User: What surface does this nanobody cover on its target, a CARD domain-containing protein from Mytilus?
Target: MLHTHQIQLQKNYMMFVHGVDCKTDIADHLYQSDVLSTDEKEEICNSALTELESNRILYHILFWKGEDAYTHLLEALKHGEYQDVATEMEKTELSDQEIQLCQIGKYNKV
Starting binder: QVQLVESGGGLVQAGGSLRLSCAASGSISNIRWHGWYRQAPGKQRELVAAIDSRGSIFYADSVKGRFTLSRDNAKNTVYLQMNSLKPEDTAVYYCNVLTKSLYWGQGTQVTVSS

This is the structural model for those sequences.
């Protein structure tokens, strides 16, 4: 995931993790888009996990995925009928300092 | 459709208190998230406090121990009790509600003078 996308996702972390149900259409779409492996989809969709636990696992997996992962996540949210969440996440602005750090590769979340 | 009405903002001296309300009305079912956010001039909007469908409550580090979120399920209303207010808490405060759709309130101004 690009550093700019990582910041956008992280700024929406609580709403995403606590408000979204990823176990169905979202996980299926991310698997079809080759963002999730078979093992990762099975881990996220484990029936023993709560929605919160599955969302935390998905967040950590996605954060380190390739450049297209955030775009696929936004598409998956739209397919899962979370269009407004996808729009809010996409509209999330970075500060001038955050943009500058991303351009020189210095931004890291501790 | 869900409609949100924020109230309780105003002008207060540093060290003072305010209580914000966010009342949700309309076709309310399955609230997954009820959050308070704030935006100061020239800054980005940030999460302040929120409650999920399980009743778990979350606070930003900058407000922990000073702000208390509570919910009245019968009224579909959340309250943000803001104590020990600082000038840095000056912002427009917004609430939102997530069902499948995300609804935003219009915002209420909080101004903390020194």
């Amino acid at each position: 995931m690009l550093h700019t996308h990582q910041i956008q996702l992280q700024k929406n972390y609580m709403m995403f993790v606590h408000g979204v149900d990823c176990k169905t259409d979202i996980a299926d779409h991310l698997y079809q888009s080759d963002v999730l492996s078979t093992d990762e989809k099975e881990e996220i969709c484990n029936s023993a996990l709560t929605e919160l636990e599955s969302n935390r696992i998905l967040y950590h997996i996605l954060f380190w995925k390739g450049e297209d992962a955030y775009t696929h996540l936004l598409e998956a949210l739209k397919h899962g009928e979370y269009q407004d969440v996808a729009t809010e996440m996409e509209k999330t602005e970075l500060s001038d300092q955050e943009i500058q750090l991303c351009q020189i590769g210095k931004y890291n979340k501790v | 459709q869900v409609q949100l009405v924020e109230s309780g903002g105003g002008l207060v001296q540093a060290g003072g208190s305010l209580r914000l309300s966010c009342a949700a009305s309309g076709s309310i079912s399955n609230i997954r998230w009820h959050g308070w956010y704030r935006q100061a001039p020239g800054k980005q909007r940030e999460l302040v406090a929120a409650i999920d469908s399980r009743g778990s409550i979350f606070y930003a580090d900058s407000v922990k121990g000073r702000f208390t979120l509570s919910r009245d399920n019968a009224k579909n209303t959340v309250y943000l009790q803001m104590n020990s207010l600082k000038p840095e808490d000056t912002a427009v405060y917004y609430c939102n509600v997530l069902t499948k759709s995300l609804y935003w309130g219009q915002g209420t101004q909080v101004t903390v003078s020194s």

Expert: A mostly helical patch: target M14, M15, H18, G19 and V85, bordered by acidic E51, E81, D84 and E88. Numbering is sequential along each chain, without an antibody scheme. All structures and outcomes here come from computation, not experiment.

User: For the first trial, how would you classify the binder mutations W33Y and K100R together?

Expert: Affinity-enhancing, by prediction. In CDR1, the smaller Y33 keeps tryptophan's packing against target M14 and M15 but loses H18. In CDR3, R100 trades a hydrogen bond to target G80's backbone and packing on E81 and Y82 for a salt bridge with E81. Either could be responsible, and both carry forward.

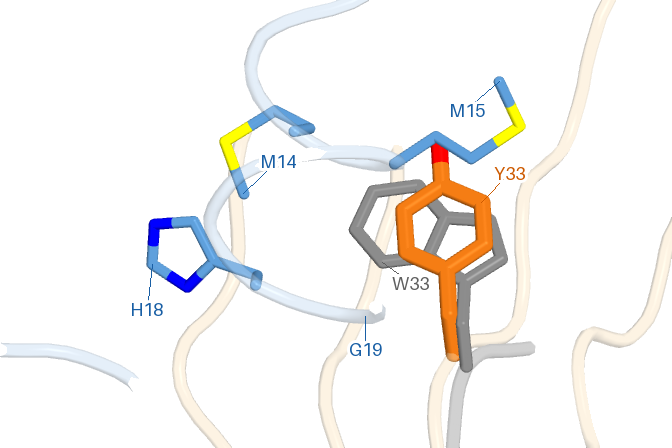
W33Y beside target M14, M15, H18 and G19, with the old side chain gray, the new orange and target residues blue. Here and below, any dashes link polar atoms that lie close in one sampled model; the description keeps to bonds found in a majority of the models.

User: Does a variant with R32N, F58Y and L102M retain less affinity than the best design so far?

Expert: Yes, far less is predicted, with no reliable binding arrangement. Binder R32 bonded to target G19 and E51, F58 rested against M14, and L102 touched M15, D84 and E88. Three contact points change at once, so none can be singled out.

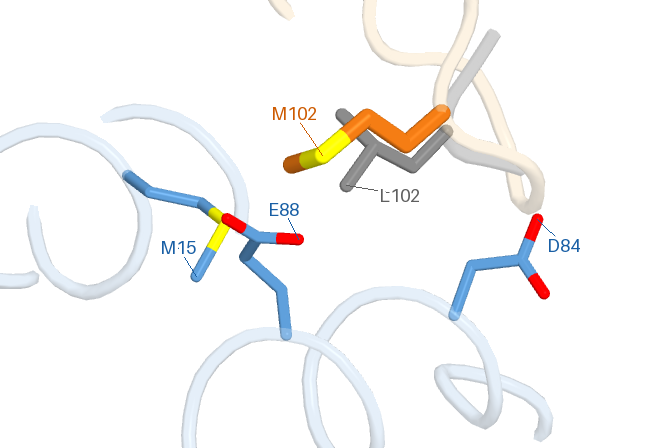
L102M near target M15, D84 and E88.

User: Would Y33F, L98N and L102H disrupt binding?

Expert: Yes, severely in the prediction, which cannot place the binder with confidence. Its CDR3 leucines covered target G19, V85 and M15, and polar replacements may suit that greasy surface poorly. Removing Y33's hydroxyl could also matter.

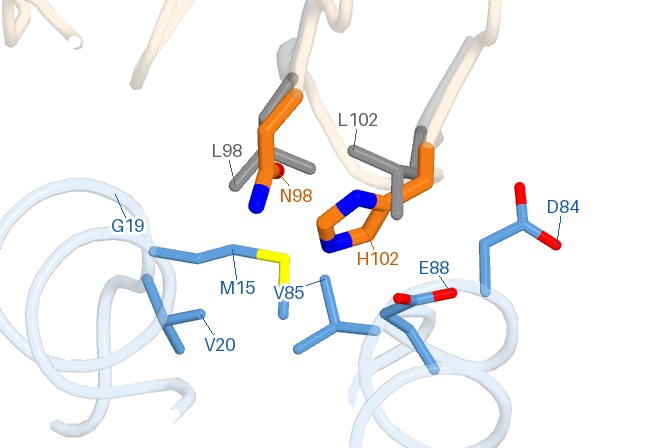
L102H and L98N, overlaid on the earlier design's pose, near target M15, G19, D84 and V85.

User: Say we engineer S56N into CDR2. Gain, loss or no real change?

Expert: A predicted gain, and it is kept. Serine only grazed target H18, while asparagine grazes H18 and L52. Nearby, binder R54 gains a salt bridge with target E51, so the benefit may be indirect.

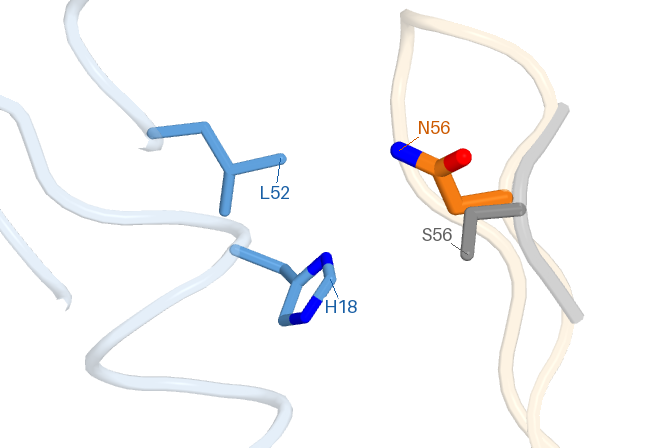
S56N beside target H18 and L52.

User: Imagine adding only N30R and H34R, in CDR1. How would affinity compare?

Expert: Comparable, as modelled, so neither is adopted. Binder R30 makes a new salt bridge with target E51, but R54 loses its hold on E51 and L52, suggesting that one arginine simply replaces another. Position 34 has no lasting contact either way.

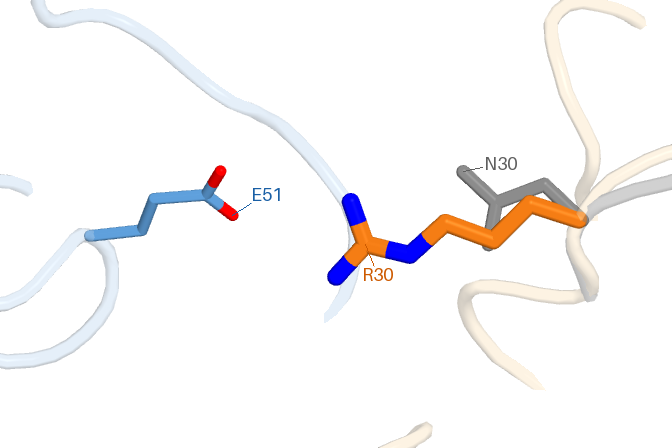
N30R near target E51.

User: Will the target be bound less tightly after D52S?

Expert: Yes, much less tightly by prediction, and no dependable pose remains. D52, in CDR2, packed against target H18 and hydrogen-bonded to it. Serine is shorter and uncharged, so the histidine probably needs the carboxylate's reach or charge.

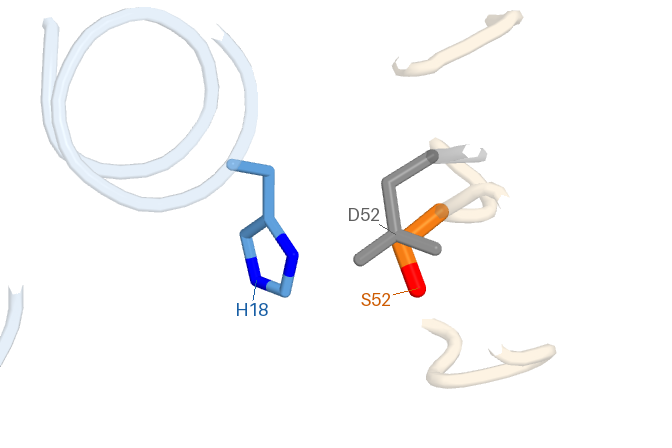
D52S beside target H18.

User: How would you classify S101N, in CDR3?

Expert: Neutral in the prediction, so S101 stays. Both serine and asparagine merely brush target D84, which suggests this position contributes little.

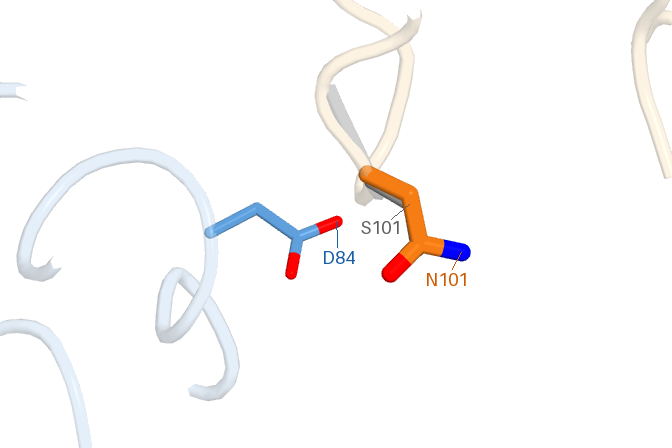
S101N beside target D84.

User: Does a variant with D52G and L98A retain less affinity?

Expert: Yes, far less is expected, and its placement is uncertain. Glycine removes the side chain that bonded to target H18, and alanine trims the one covering G19 and V85. Given D52S, the first mutation may suffice to explain this.

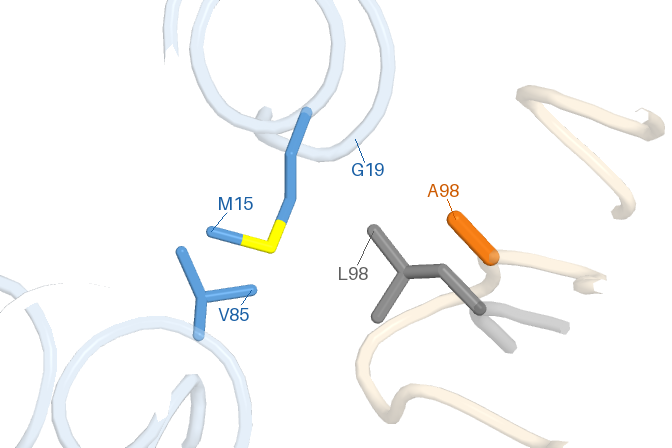
L98A near target M15, G19 and V85.

User: Would Y33H disrupt binding?

Expert: Yes, predicted binding drops sharply, with no trustworthy pose. Binder Y33 lay against target M14 and M15, as tryptophan did earlier. Histidine is smaller and more polar than either, so these methionines seem to favor a larger, more hydrophobic ring.

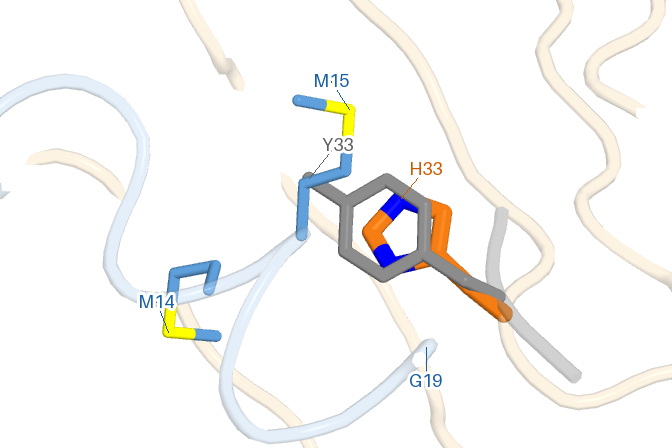
Y33H beside target M14, M15 and G19.

User: Say we introduce D52K and R54Y. Gain, loss or no real change?

Expert: A large predicted loss, leaving no convincing complex. Lysine reverses the binder's charge beside target H18. Tyrosine replaces an arginine that bonded to H18's backbone, paired with E51 and touched L52. The charge reversal is a plausible cause, though it isn't isolated.

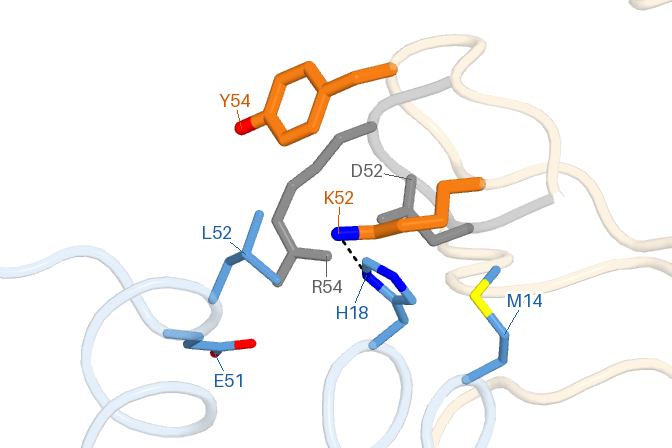
D52K and R54Y near target M14, H18, E51 and L52.

User: Imagine R54H, L98E and R100Y together. How would affinity compare?

Expert: Far lower, as computed, without a settled pose. Binder R54 bridged to target E51, while R100 by now only skimmed E81. Glutamate puts a charge where L98 met target G19 and V85, which is probably costly, but the other mutations may contribute.

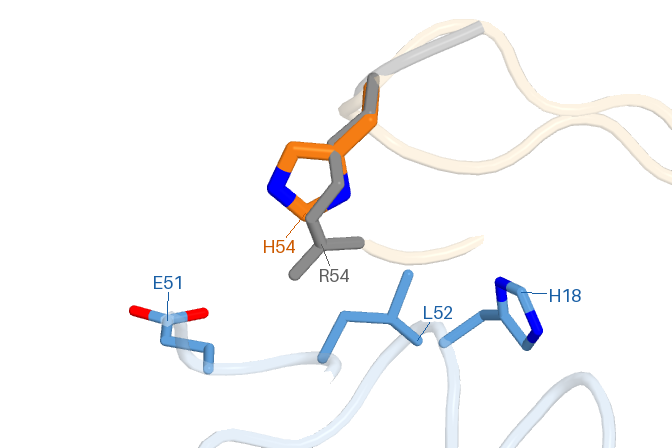
R54H, overlaid on the earlier design's pose, near target H18, E51 and L52.

User: Will binding be less tight after R32N and D52E?

Expert: Yes, much less tight in the model, which finds no reliable fit. Asparagine cannot reproduce R32's salt bridge to target E51. Glutamate keeps D52's charge but is longer, which may spoil the geometry at target H18. Their effects can't be separated.

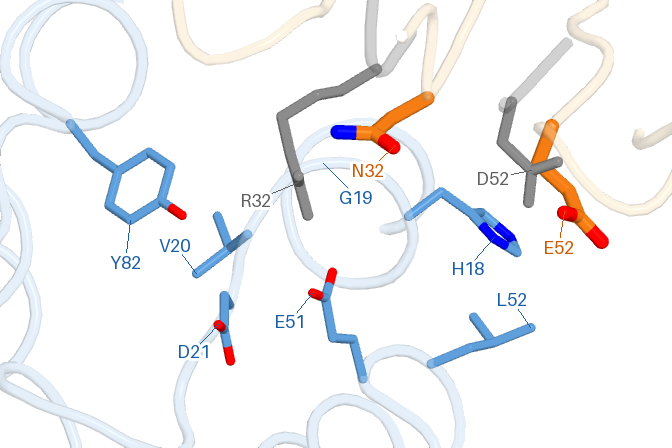
R32N and D52E near target H18, G19 and E51.

User: How would you classify R54G alone?

Expert: Neutral, by prediction, and it is not adopted. Glycine gives up the arginine's contacts with target H18, E51 and L52. They appear dispensable, perhaps because bonds at an exposed edge compete with water.

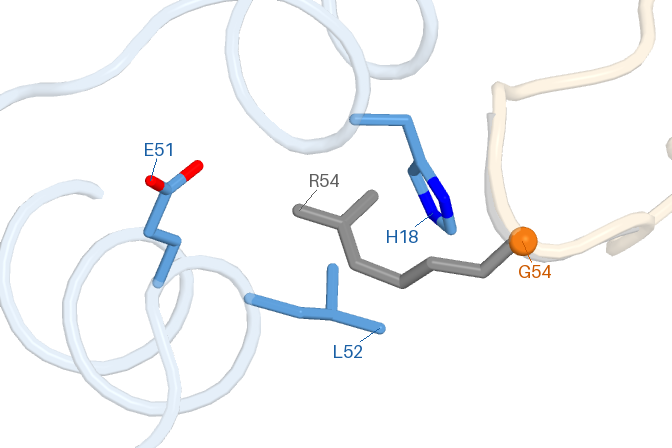
R54G near target H18, E51 and L52.

User: Does a variant with R32S, H34R and R54G retain less affinity?

Expert: No, it is predicted to hold more, and all three carry forward. Binder S32 keeps arginine's packing and hydrogen bond at target G19 but drops the E51 salt bridge. Neither R34 nor G54 makes steady contact. R54G was neutral alone, as was H34R alongside N30R, which points tentatively to serine or to the combination.

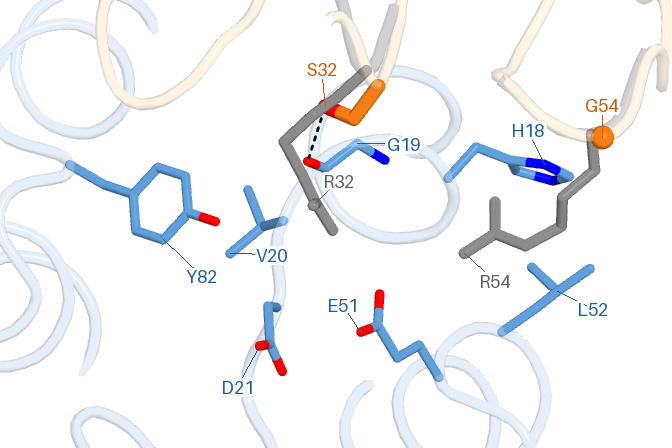
R32S and R54G near target H18, G19, E51 and L52.

User: Would S32K disrupt binding?

Expert: Yes, predicted binding weakens. Lysine still sits against target G19 and gains a salt bridge with E51, but loses the hydrogen bond to G19's backbone. Serine and arginine both made that bond, so it seems worth more than the charge pair.

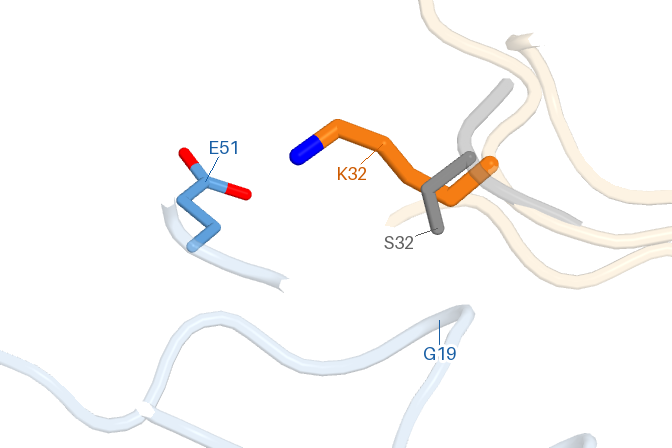
S32K beside target G19 and E51.

User: Say we put L98I, T99K and R100K into CDR3. Gain, loss or no real change?

Expert: A large predicted loss. I98 adds target M15 to its contacts with G19 and V85, while K99 loses threonine's faint touch on Y82. K100 keeps Y82 but lacks the hydrogen bond R100 now makes to G80's backbone. Framework Q44 also loses its bond to target L94. The lost bonds may outweigh the added packing.

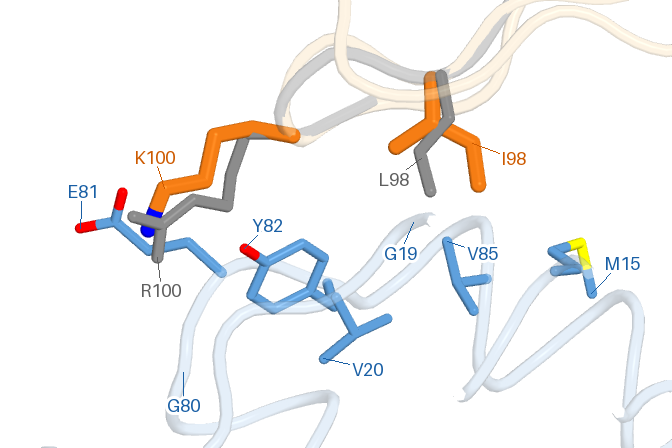
L98I and R100K near target M15, G19, G80, Y82 and V85.

User: Imagine S32N, R100D and L102H together. How would affinity compare?

Expert: Much lower, by prediction, with no credible pose. The replaced residues hydrogen-bonded to target G19, G80 and D84. Aspartate near acidic target E81 may be repelled, and histidine may suit M15 less well than leucine, but neither is tested alone.

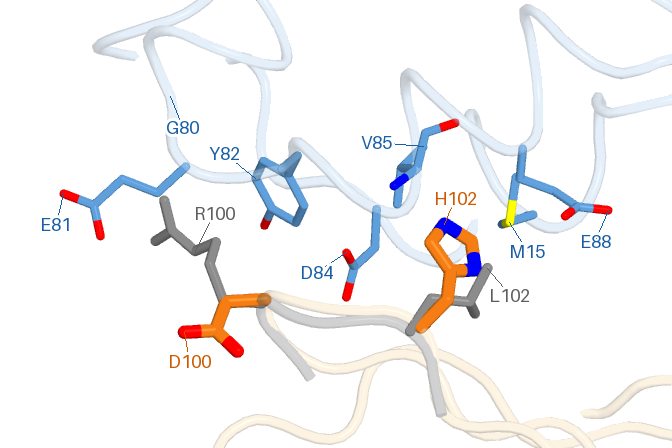
R100D and L102H, overlaid on the earlier design's pose, near target M15, G80, E81 and D84.

User: Will binding be less tight after S32R, Y33W and R100K?

Expert: Yes, far less tight, as modelled. These restored starting residues actually add contacts: R32 with target E51 and Y82, W33 with H18, and K100 with E81. However, binder Q44 loses target E93 and L94. The binder may shift, but the local contacts don't explain the drop.

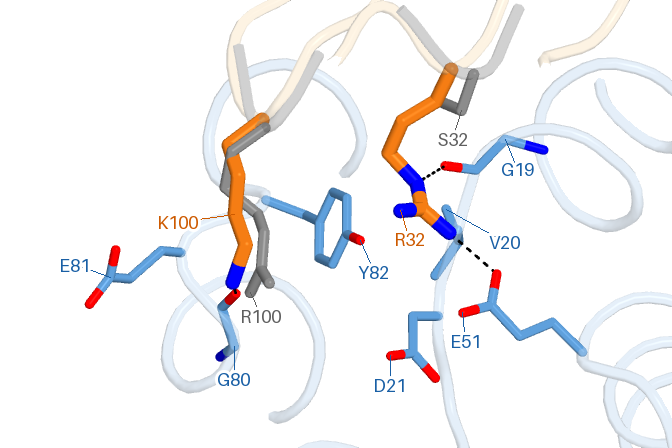
S32R and R100K near target G19, E51, G80, E81 and Y82.

User: Which design is best overall, and what does this target want?

Expert: The best carries R32S, W33Y, H34R, R54G, S56N and K100R. It has a confidently modelled interface and is predicted to bind far better than the start.
Final binder: QVQLVESGGGLVQAGGSLRLSCAASGSISNISYRGWYRQAPGKQRELVAAIDSGGNIFYADSVKGRFTLSRDNAKNTVYLQMNSLKPEDTAVYYCNVLTRSLYWGQGTQVTVSS

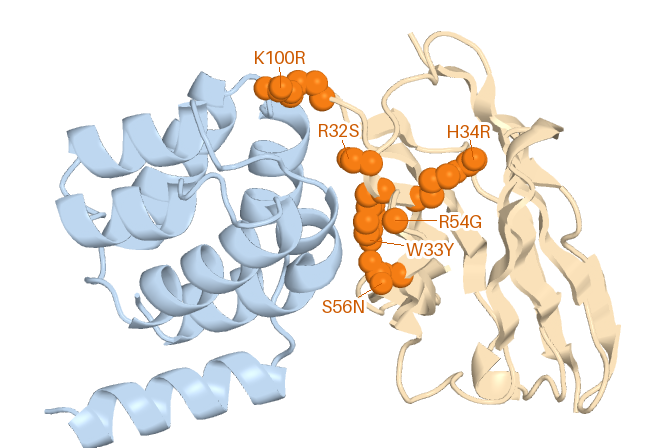
The final complex, with the target pale blue, the binder pale orange and side chains that differ from the start as orange spheres.

The predictions favor a hydrophobic center, with binder Y33, L47 and F58 against target M14, Y33 and L102 against M15, and L98 over G19 and V85. Around it they favor well-placed polar groups: aspartate at binder position 52 for target H18, serine at 32 for G19's backbone, and arginine at 100 for G80's backbone. Asparagine at 56 helps despite little contact. Framework Q44, holding target K11, E93 and L94, and R45, pairing with E88, are never varied.

The single mutations argue against serine at 52, histidine at 33 and lysine at 32. Every variant replacing D52, L98 or L102 fares far worse, although the leucines change only in combinations. Binder positions 54 and 101 look more forgiving, and adding salt bridges to target E51 brings no dependable predicted gain.